The target is a MarR-family DNA-binding transcriptional regulator from Hyphomicrobiales, with the sequence: MAPDDLRSEAVLMLVEAAKLCRALLGIELAEIGIHPGQDKLLRALYGNGEHSPSSLSKELRVRPPTVSKMLERLEAGGLIERDSHRSDHRRSIVRLSRDGEATLDAIDAVWKRLAEIATRDFSPETLRSAAAILGQMEENLATALHRLR

The starting design is a helical minibinder of 92 residues: MTEEEVKKLSPEELKEEIEFLIDALESFLFVAGDMELYQKLLQFGYSFNAKARKIKDPEEFRKYVLENIEKIQEVEKELDKLQAKYFLGEEQ

Backbone model:
């Protein structure tokens, strides 16, 4: 197979692999009652620190109306808690509840299983090579996109 | 972003709001990549930002943003719909 054909094939495979990964993640998260994206929000709350809807919007790169609705759903499900910040709801403090921490553990298990499926039979050497290759591809693509900014 | 915000934000704050919009559009690439609407939103974001970056005079920069405020607001509204669909499962 000519090198130019391999370049195109690799990019097409990357696209298809990403679609399959996203599909499996969505299925597995649904089984534990988590909609895609909620896992990122819960993880952003992990540890100590004060988080606000505004800071979460910026950290996750998600528009404020959507973050607000995500927080409403997580709060209704008992996975996060809010403390009012004086009279300004935009500055309320958001943190994980105990159930939220347990849910994050379940989310970690989903990601671990997905990784095991996707890298089945990979040696440690193969894992390191795959990470380097994917990292370089990501860097090349990110550079190209940023030139459009 | 409202016209009032554009008029009162400092030039640096206004630039940060514009950059955040571009970041939010870009972060959604892998979910929406083939959607015609999303491609148009991203294309506007890139072309608008590229020109905005070249404007050195703060008053000219603010005027440029205001001239485009209706389109910016349209992009924000459509991005909100796309993100709600993906992150919340909402159909709108």
């Amino acid at each position: 197979m000519a090198p130019d054909d391999l370049r195109s094939e690799a990019v097409l495979m990357l696209v298809e692999a990403a679609k399959l990964c996203r599909a499996l993640l969505g299925i597995e998260l649904a089984e534990i009652g988590i909609h895609p994206g909620q896992d990122k929000l819960l993880r952003a709350l992990y540890g100590n620190g004060e988080h606000s809807p505004s800071s979460l919007s910026k950290e996750l790169r998600v528009r404020p109306p959507t973050v607000s609705k995500m927080l409403e759903r997580l709060e209704a499900g008992g996975l996060i808690e809010r403390d009012s910040h004086r009279s300004d709801h935009r500055r309320s403090i958001v943190r994980l509840s105990r159930d939220g921490e347990a849910t994050l553990d379940a989310i970690d298990a989903v990601w671990k299983r997905l990784a095991e499926i996707a890298t089945r039979d990979f040696s440690p050497e193969t894992l390191r090579s795959a990470a380097a290759i994917l990292g370089q591809m990501e860097e090349n693509l990110a550079t190209a996109l940023h030139r459009l900014r | 972003m409202t016209e009032e915000e554009v008029k009162k934000l400092s030039p640096e704050e206004l630039k940060e709001e514009i950059e955040f919009l571009i970041d939010a559009l870009e972060s959604f690439l892998f979910v929406a990549g083939d959607m015609e609407l999303y491609q148009k939103l991203l294309q506007f974001g890139y072309s608008f930002n590229a020109k905005a970056r070249k404007i050195k005079d703060p008053e000219e920069f603010r005027k440029y943003v205001l001239e485009n405020i209706e389109k910016i607001q349209e992009v924000e509204k459509e991005l909100d719909k796309l993100q709600a669909k993906y992150f919340l499962g909402e159909e709108q």

The target site is rich in basic residues. It includes the Arg61–Val62–Arg63 loop, the following helix bearing Thr66, Lys69, Met70 and Arg73, the His35–Pro36–Gly37 loop, and the C-terminal stretch from Leu145 to Arg149. All structures, and all effects on binding, are computed rather than measured. Each mutant is built from and compared with the best design so far, called the template.

## Mutant 1: E19R+F87A

In the template, E19R+F87A is predicted to be unfavorable to binding. Binder Glu19 only grazes target Arg149, whereas Phe87 lies against target Gly37, Val62, Thr66 and Met70. Losing that ring is the likelier cause, but the mutant cannot be placed reliably, and the replacements are not separated.

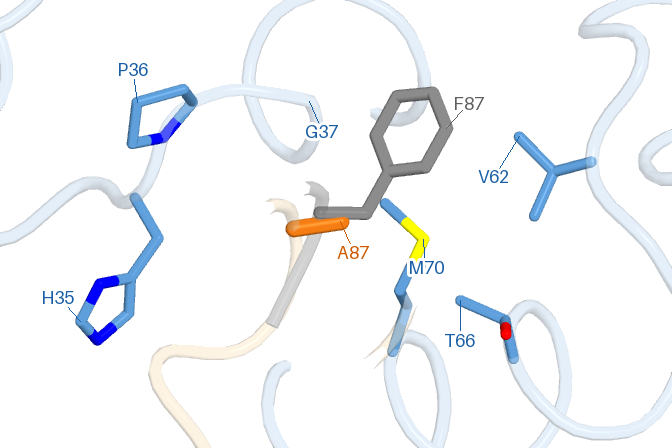
F87A, with the old side chain in gray, the new in orange, and target residues including Val62, Thr66 and Met70 in blue. The close-ups each come from a single predicted structure, whose polar contacts are dashed; the text goes by what most predictions agree on, which may be fewer bonds.

## Mutant 2: F20E+A50P+Q83M

Next to the template, F20E+A50P+Q83M is expected to bind worse. No dependable model of the complex emerges. It removes the ring resting on target Ser57 and Arg61 and the amide bonded to the target Arg63 backbone, while proline may distort the binder's third helix.

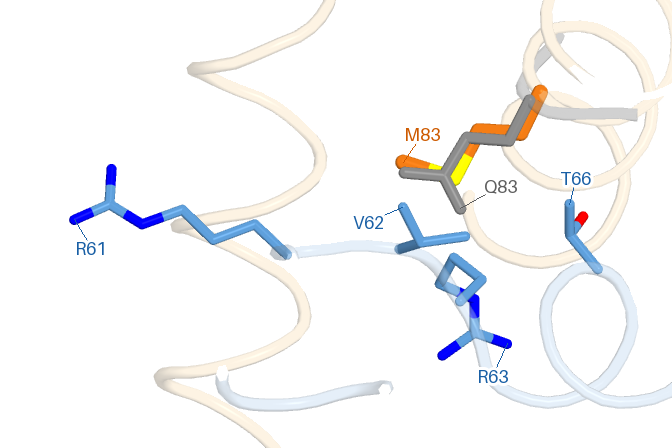
Q83M beside target Val62, Arg63 and Thr66.

## Mutant 3: F20S+D80E+L88S

The predicted affinity of F20S+D80E+L88S sinks below the template's. Its placement is uncertain, but serines would hardly fill the space of Phe20 on target Arg61, or of Leu88 on target Met70 and its neighbors. Lengthening binder Asp80 could also disturb its salt bridge to target Arg63.

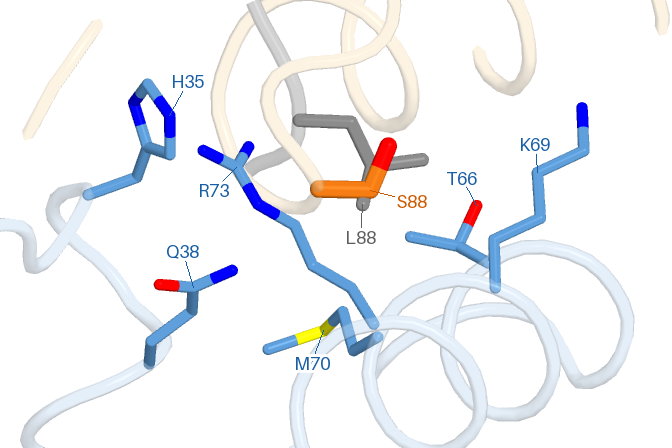
L88S beside target Thr66, Lys69, Met70 and Arg73.

## Mutant 4: Q83E

Placed in the template, Q83E appears favorable to modelled binding. Glutamate keeps glutamine's packing against target Val62, Arg63 and Thr66 and its hydrogen bond to the Arg63 backbone, and adds one to Thr66. A negative charge of nearly the same shape plausibly suits these basic surroundings. Although some contacts elsewhere lapse, binder Glu19 gains a salt bridge to target Arg149. This mutant becomes the template.

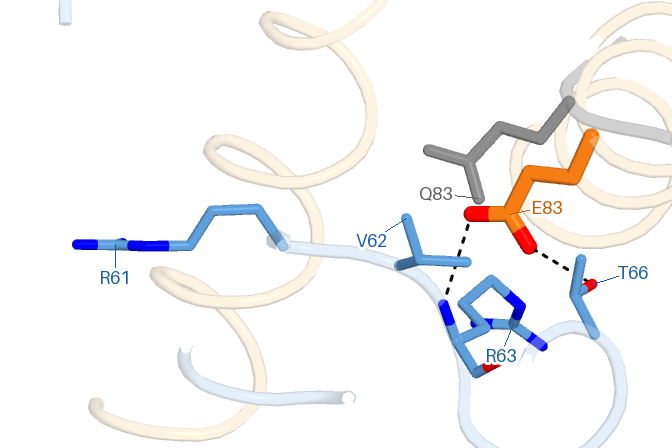
Q83E with target Val62, Arg63 and Thr66.

## Mutant 5: Y86I+F87L+L88S

Compared with the template, Y86I+F87L+L88S is predicted to bind worse. Ile86 only brushes target Pro36, where tyrosine packed, and Leu87 no longer reaches target Val62. Ser88 keeps its backbone hydrogen bond to target Arg73 but none of leucine's packing. This end of the binder's fourth helix seems to need nonpolar bulk.

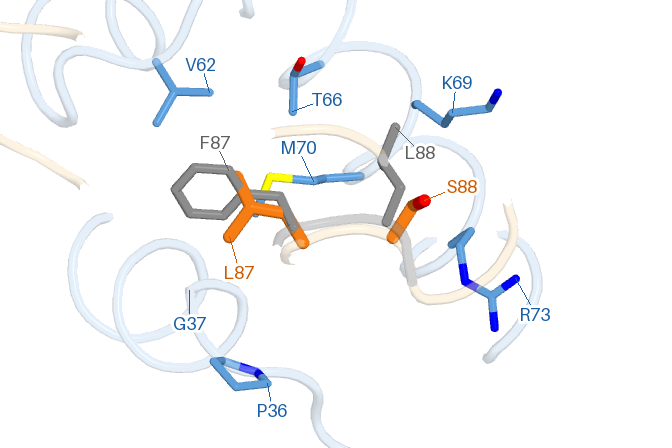
F87L and L88S with target Val62, Thr66, Met70 and Arg73.

## Mutant 6: Q43K

The computed affinity of Q43K stays about level with the template's. Neither side chain holds a lasting target contact, which may explain the indifference, although binder Asn49 slips off target Arg149. The template is unchanged.

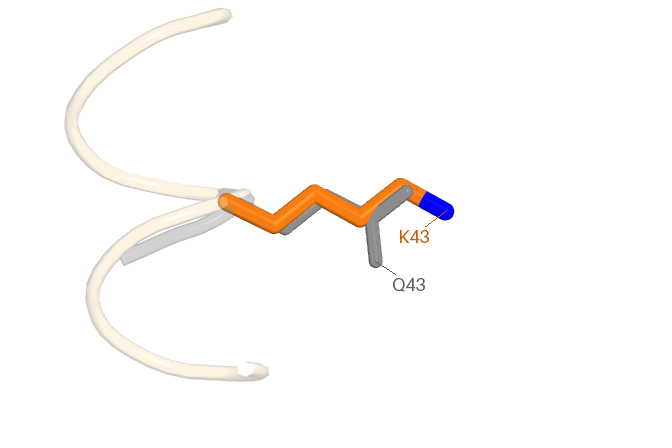
Q43K, with no target residue near enough to draw.

## Mutant 7: F20Q+R53S+I72L

The predictions find F20Q+R53S+I72L favorable to binding. Gln20 rests on target Pro64, whereas phenylalanine covered the target's Arg61–Arg63 loop. Ser53 gives up a hydrogen bond to the target Arg149 backbone, and binder position 72 stays out of contact. New salt bridges, from binder Glu26 to target Arg61 and binder Glu83 to target Arg63, may explain the gain. No single replacement can be credited, and all three enter the template.

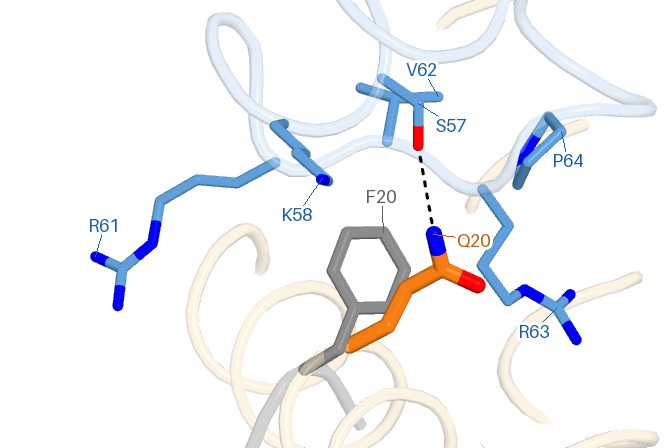
F20Q beside target Arg61, Val62, Arg63 and Pro64.

## Mutant 8: E26F+L79K+Y86F

Next to the template, E26F+L79K+Y86F is expected to bind far worse. The mutant has no trustworthy placement. Phenylalanine cannot reproduce Glu26's salt bridges to target Arg61 and Arg149, and Lys79 puts a positive charge where leucine lay against target Arg63. Both seem costlier than removing the hydroxyl from the binder's lightly engaged Tyr86.

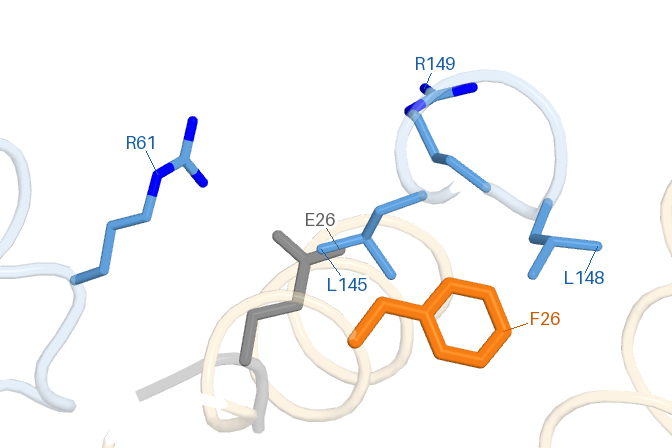
E26F with target Arg61, Leu145, Leu148 and Arg149.

## Mutant 9: P11D+S27A

The modelled affinity of P11D+S27A falls below the template's. Binder position 11 has no stable target contact before or after. Ala27 loses serine's hydrogen bond to the target Arg61 backbone and only skims that residue, a possible source of the decline.

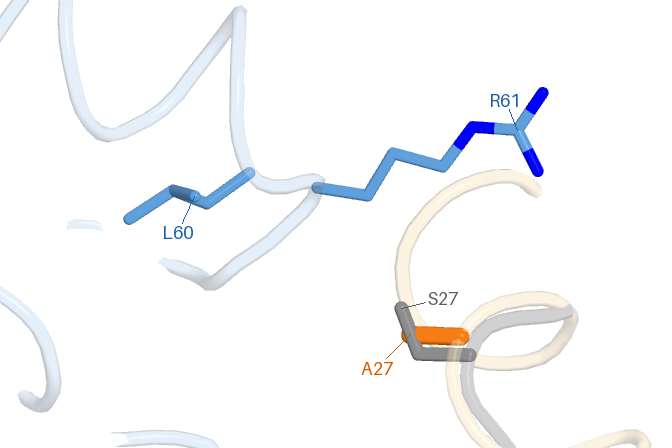
S27A beside target Leu60 and Arg61.

## Mutant 10: P11D+S27A+L29F

In the template, P11D+S27A+L29F is predicted to favor binding. Only L29F distinguishes it from the preceding mutant, yet Phe29 abandons leucine's contact with target Leu145 and makes no steady new one. Its effect is presumably indirect: binder Phe30 moves from target Arg22 to Leu145, Ala27 settles on target Arg61, Leu21 meets target Arg63, and Glu16 forms a salt bridge with target Lys58. All three replacements are carried forward.

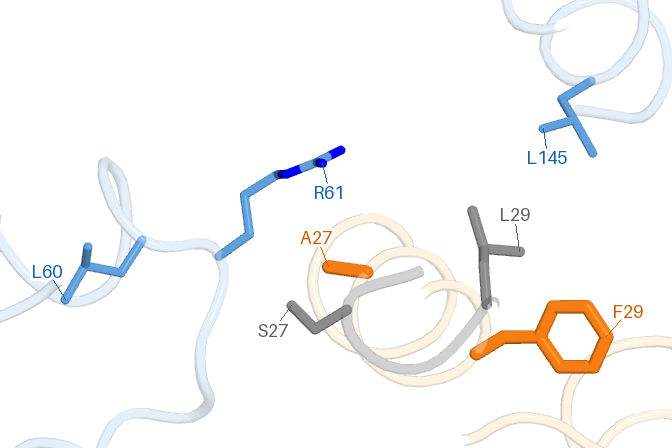
S27A and L29F with target Leu60, Arg61 and Leu145.

## Mutant 11: E70K

The predicted affinity of E70K drops far below the template's. Binder Glu70 has no lasting target contact and the mutant cannot be positioned reliably, so contacts offer no explanation. Reversing the charge might disturb the binder's fold or its attraction to the basic site.

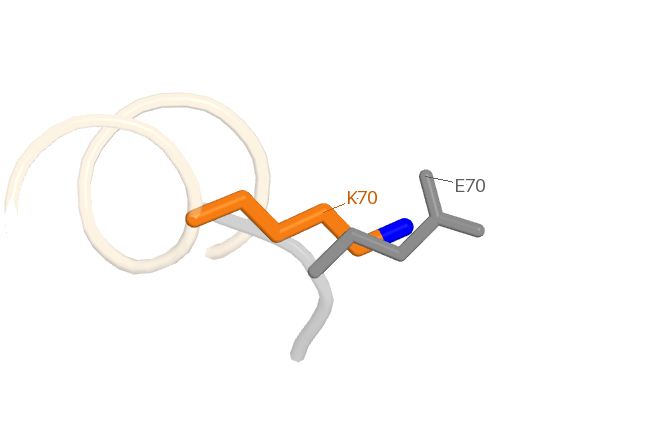
E70K, with no target residue close enough to show.

## Mutant 12: Q20E+F30Q

Added to the template, Q20E+F30Q appears strongly unfavorable to computed binding. Glu20 turns a glancing contact with target Lys58 into a salt bridge, while Gln30 exchanges packing on target Leu145 for a backbone hydrogen bond to target Arg22. The new polar contacts apparently fail to compensate, though either replacement could be responsible.

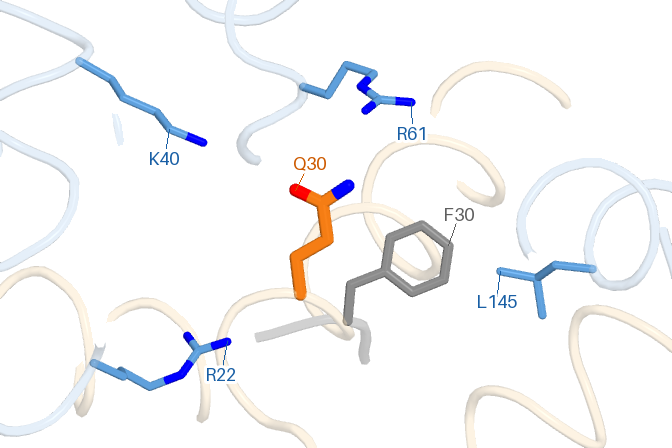
F30Q with target Arg22, Lys40, Arg61 and Leu145.

## Mutant 13: F30R

Relative to the template, F30R is predicted to bind far worse. Arginine leaves target Leu145 and merely grazes target Arg22 and Glu138. Binder Glu26 and Tyr46 move onto Leu145 without rescuing the result. This single replacement suggests that position 30 needs a nonpolar side chain, although the added charge may also matter.

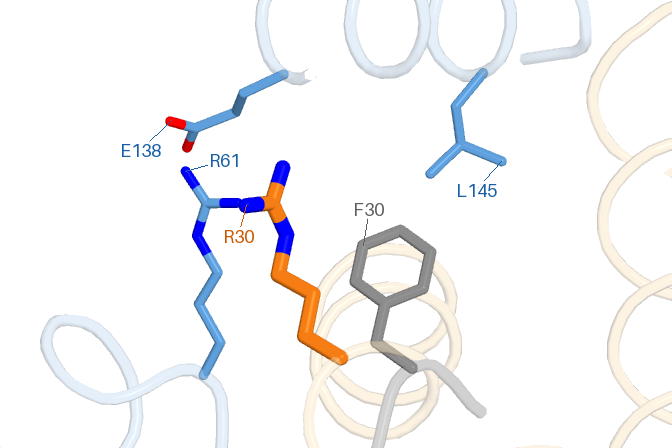
F30R beside target Arg61, Glu138 and Leu145.

## Mutant 14: Q20E+L21I+F87L

The expected affinity of Q20E+L21I+F87L sinks far below the template's. Glu20 lies on target Pro64, but Ile21 loses target Arg63. Leu87 touches target Val62 and Met70 while giving up the ring's contacts with Pro36, Gly37 and Thr66. Binder Glu16 also parts from target Lys58, so the cost may be shared.

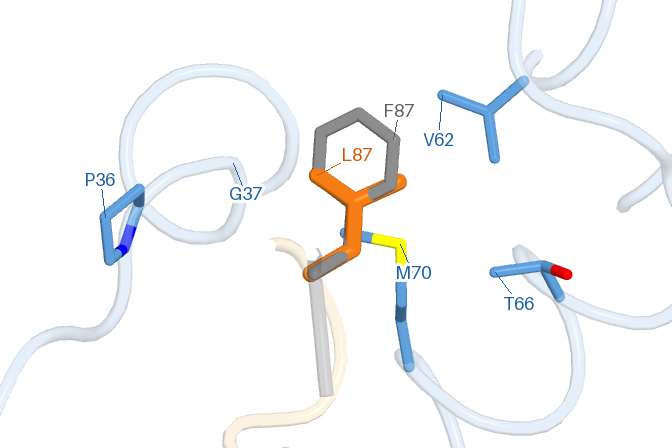
F87L with target Pro36, Gly37, Val62, Thr66 and Met70.

## Mutant 15: Q43K+A50R

Placed in the template, Q43K+A50R is modelled as favorable to binding. Where alanine scarcely reached target Arg149, the long Arg50 side chain lies against it and hydrogen-bonds to the target Leu148 backbone. Binder Lys43 makes no steady contact and was neutral in an earlier template, so A50R is the likelier contributor. Both are retained.

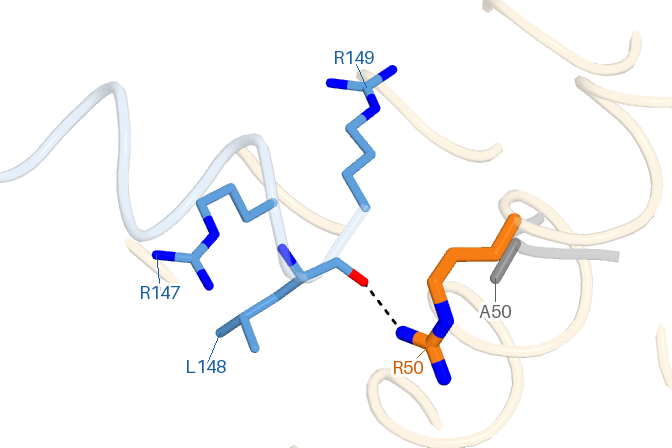
A50R beside target Arg147, Leu148 and Arg149.

## Mutant 16: Q20E+L21I+L88A

Next to the template, Q20E+L21I+L88A is computed to bind far worse. In this template, Gln20 hydrogen-bonds to target Ser57, Arg63 and the Val62 backbone. Glutamate, lacking the amide's donor group, instead rests on target Lys58. Ile21 largely withdraws from target Arg63, and Ala88 loses leucine's packing on target Met70 and Arg73. Each loss may contribute.

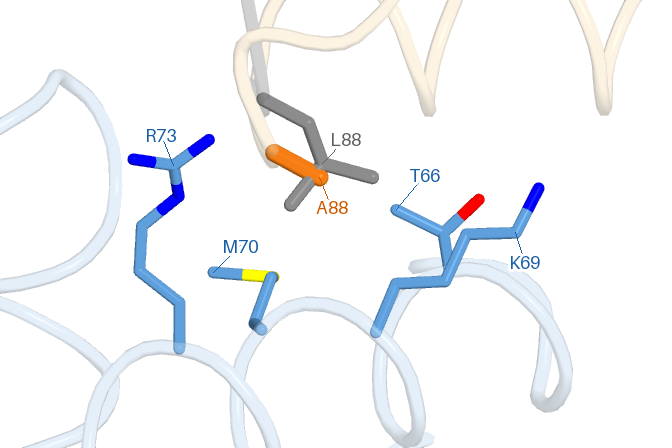
L88A with target Thr66, Lys69, Met70 and Arg73.

## Mutant 17: N49W

The predicted affinity of N49W remains roughly level with the template's. Tryptophan packs against target Arg149, which asparagine only brushed, but binder Gln20 and Phe87 lose their packing on target Pro64 and Pro36, respectively. These effects may cancel, and the replacement is not kept.

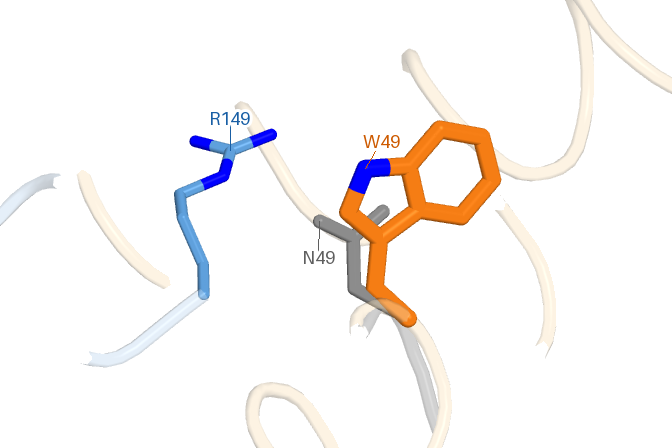
N49W beside target Arg149.

## The resulting design

Mutant 15 is the best design overall and is predicted to bind far better than the start. It carries P11D+F20Q+S27A+L29F+Q43K+A50R+R53S+I72L+Q83E.

Its sequence is: MTEEEVKKLSDEELKEEIEQLIDALEAFFFVAGDMELYQKLLKFGYSFNRKASKIKDPEEFRKYVLENIEKLQEVEKELDKLEAKYFLGEEQ

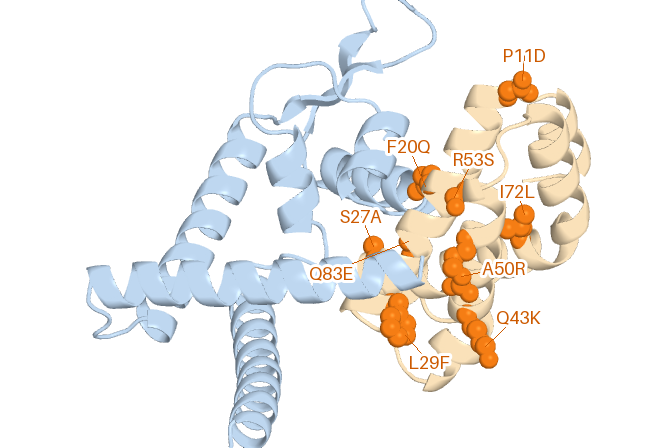
The final complex, with the target pale blue, the binder pale orange, and side chains that differ from the start as orange spheres.

The predictions favor a binder that meets this basic site with acidic side chains: Glu76 and Asp80 at target Arg63, Asp23 and Glu26 at target Arg61 and Arg149, and Glu83 bonded to target Thr66. They also favor large nonpolar residues, with Phe30 on target Leu145 and Phe87 and Leu88 around target Met70. On the evidence of combined replacements, binder position 20 suits a neutral amide, and position 50 an arginine that reaches the target's C-terminal backbone. Binder Phe29 appears to help indirectly.

The predictions disfavor polar residues at binder position 30 and lysine at 70. Every mutant that shrinks position 87 or 88, or places glutamate at 20 or isoleucine at 21, also fares worse, although none of these replacements is tested alone.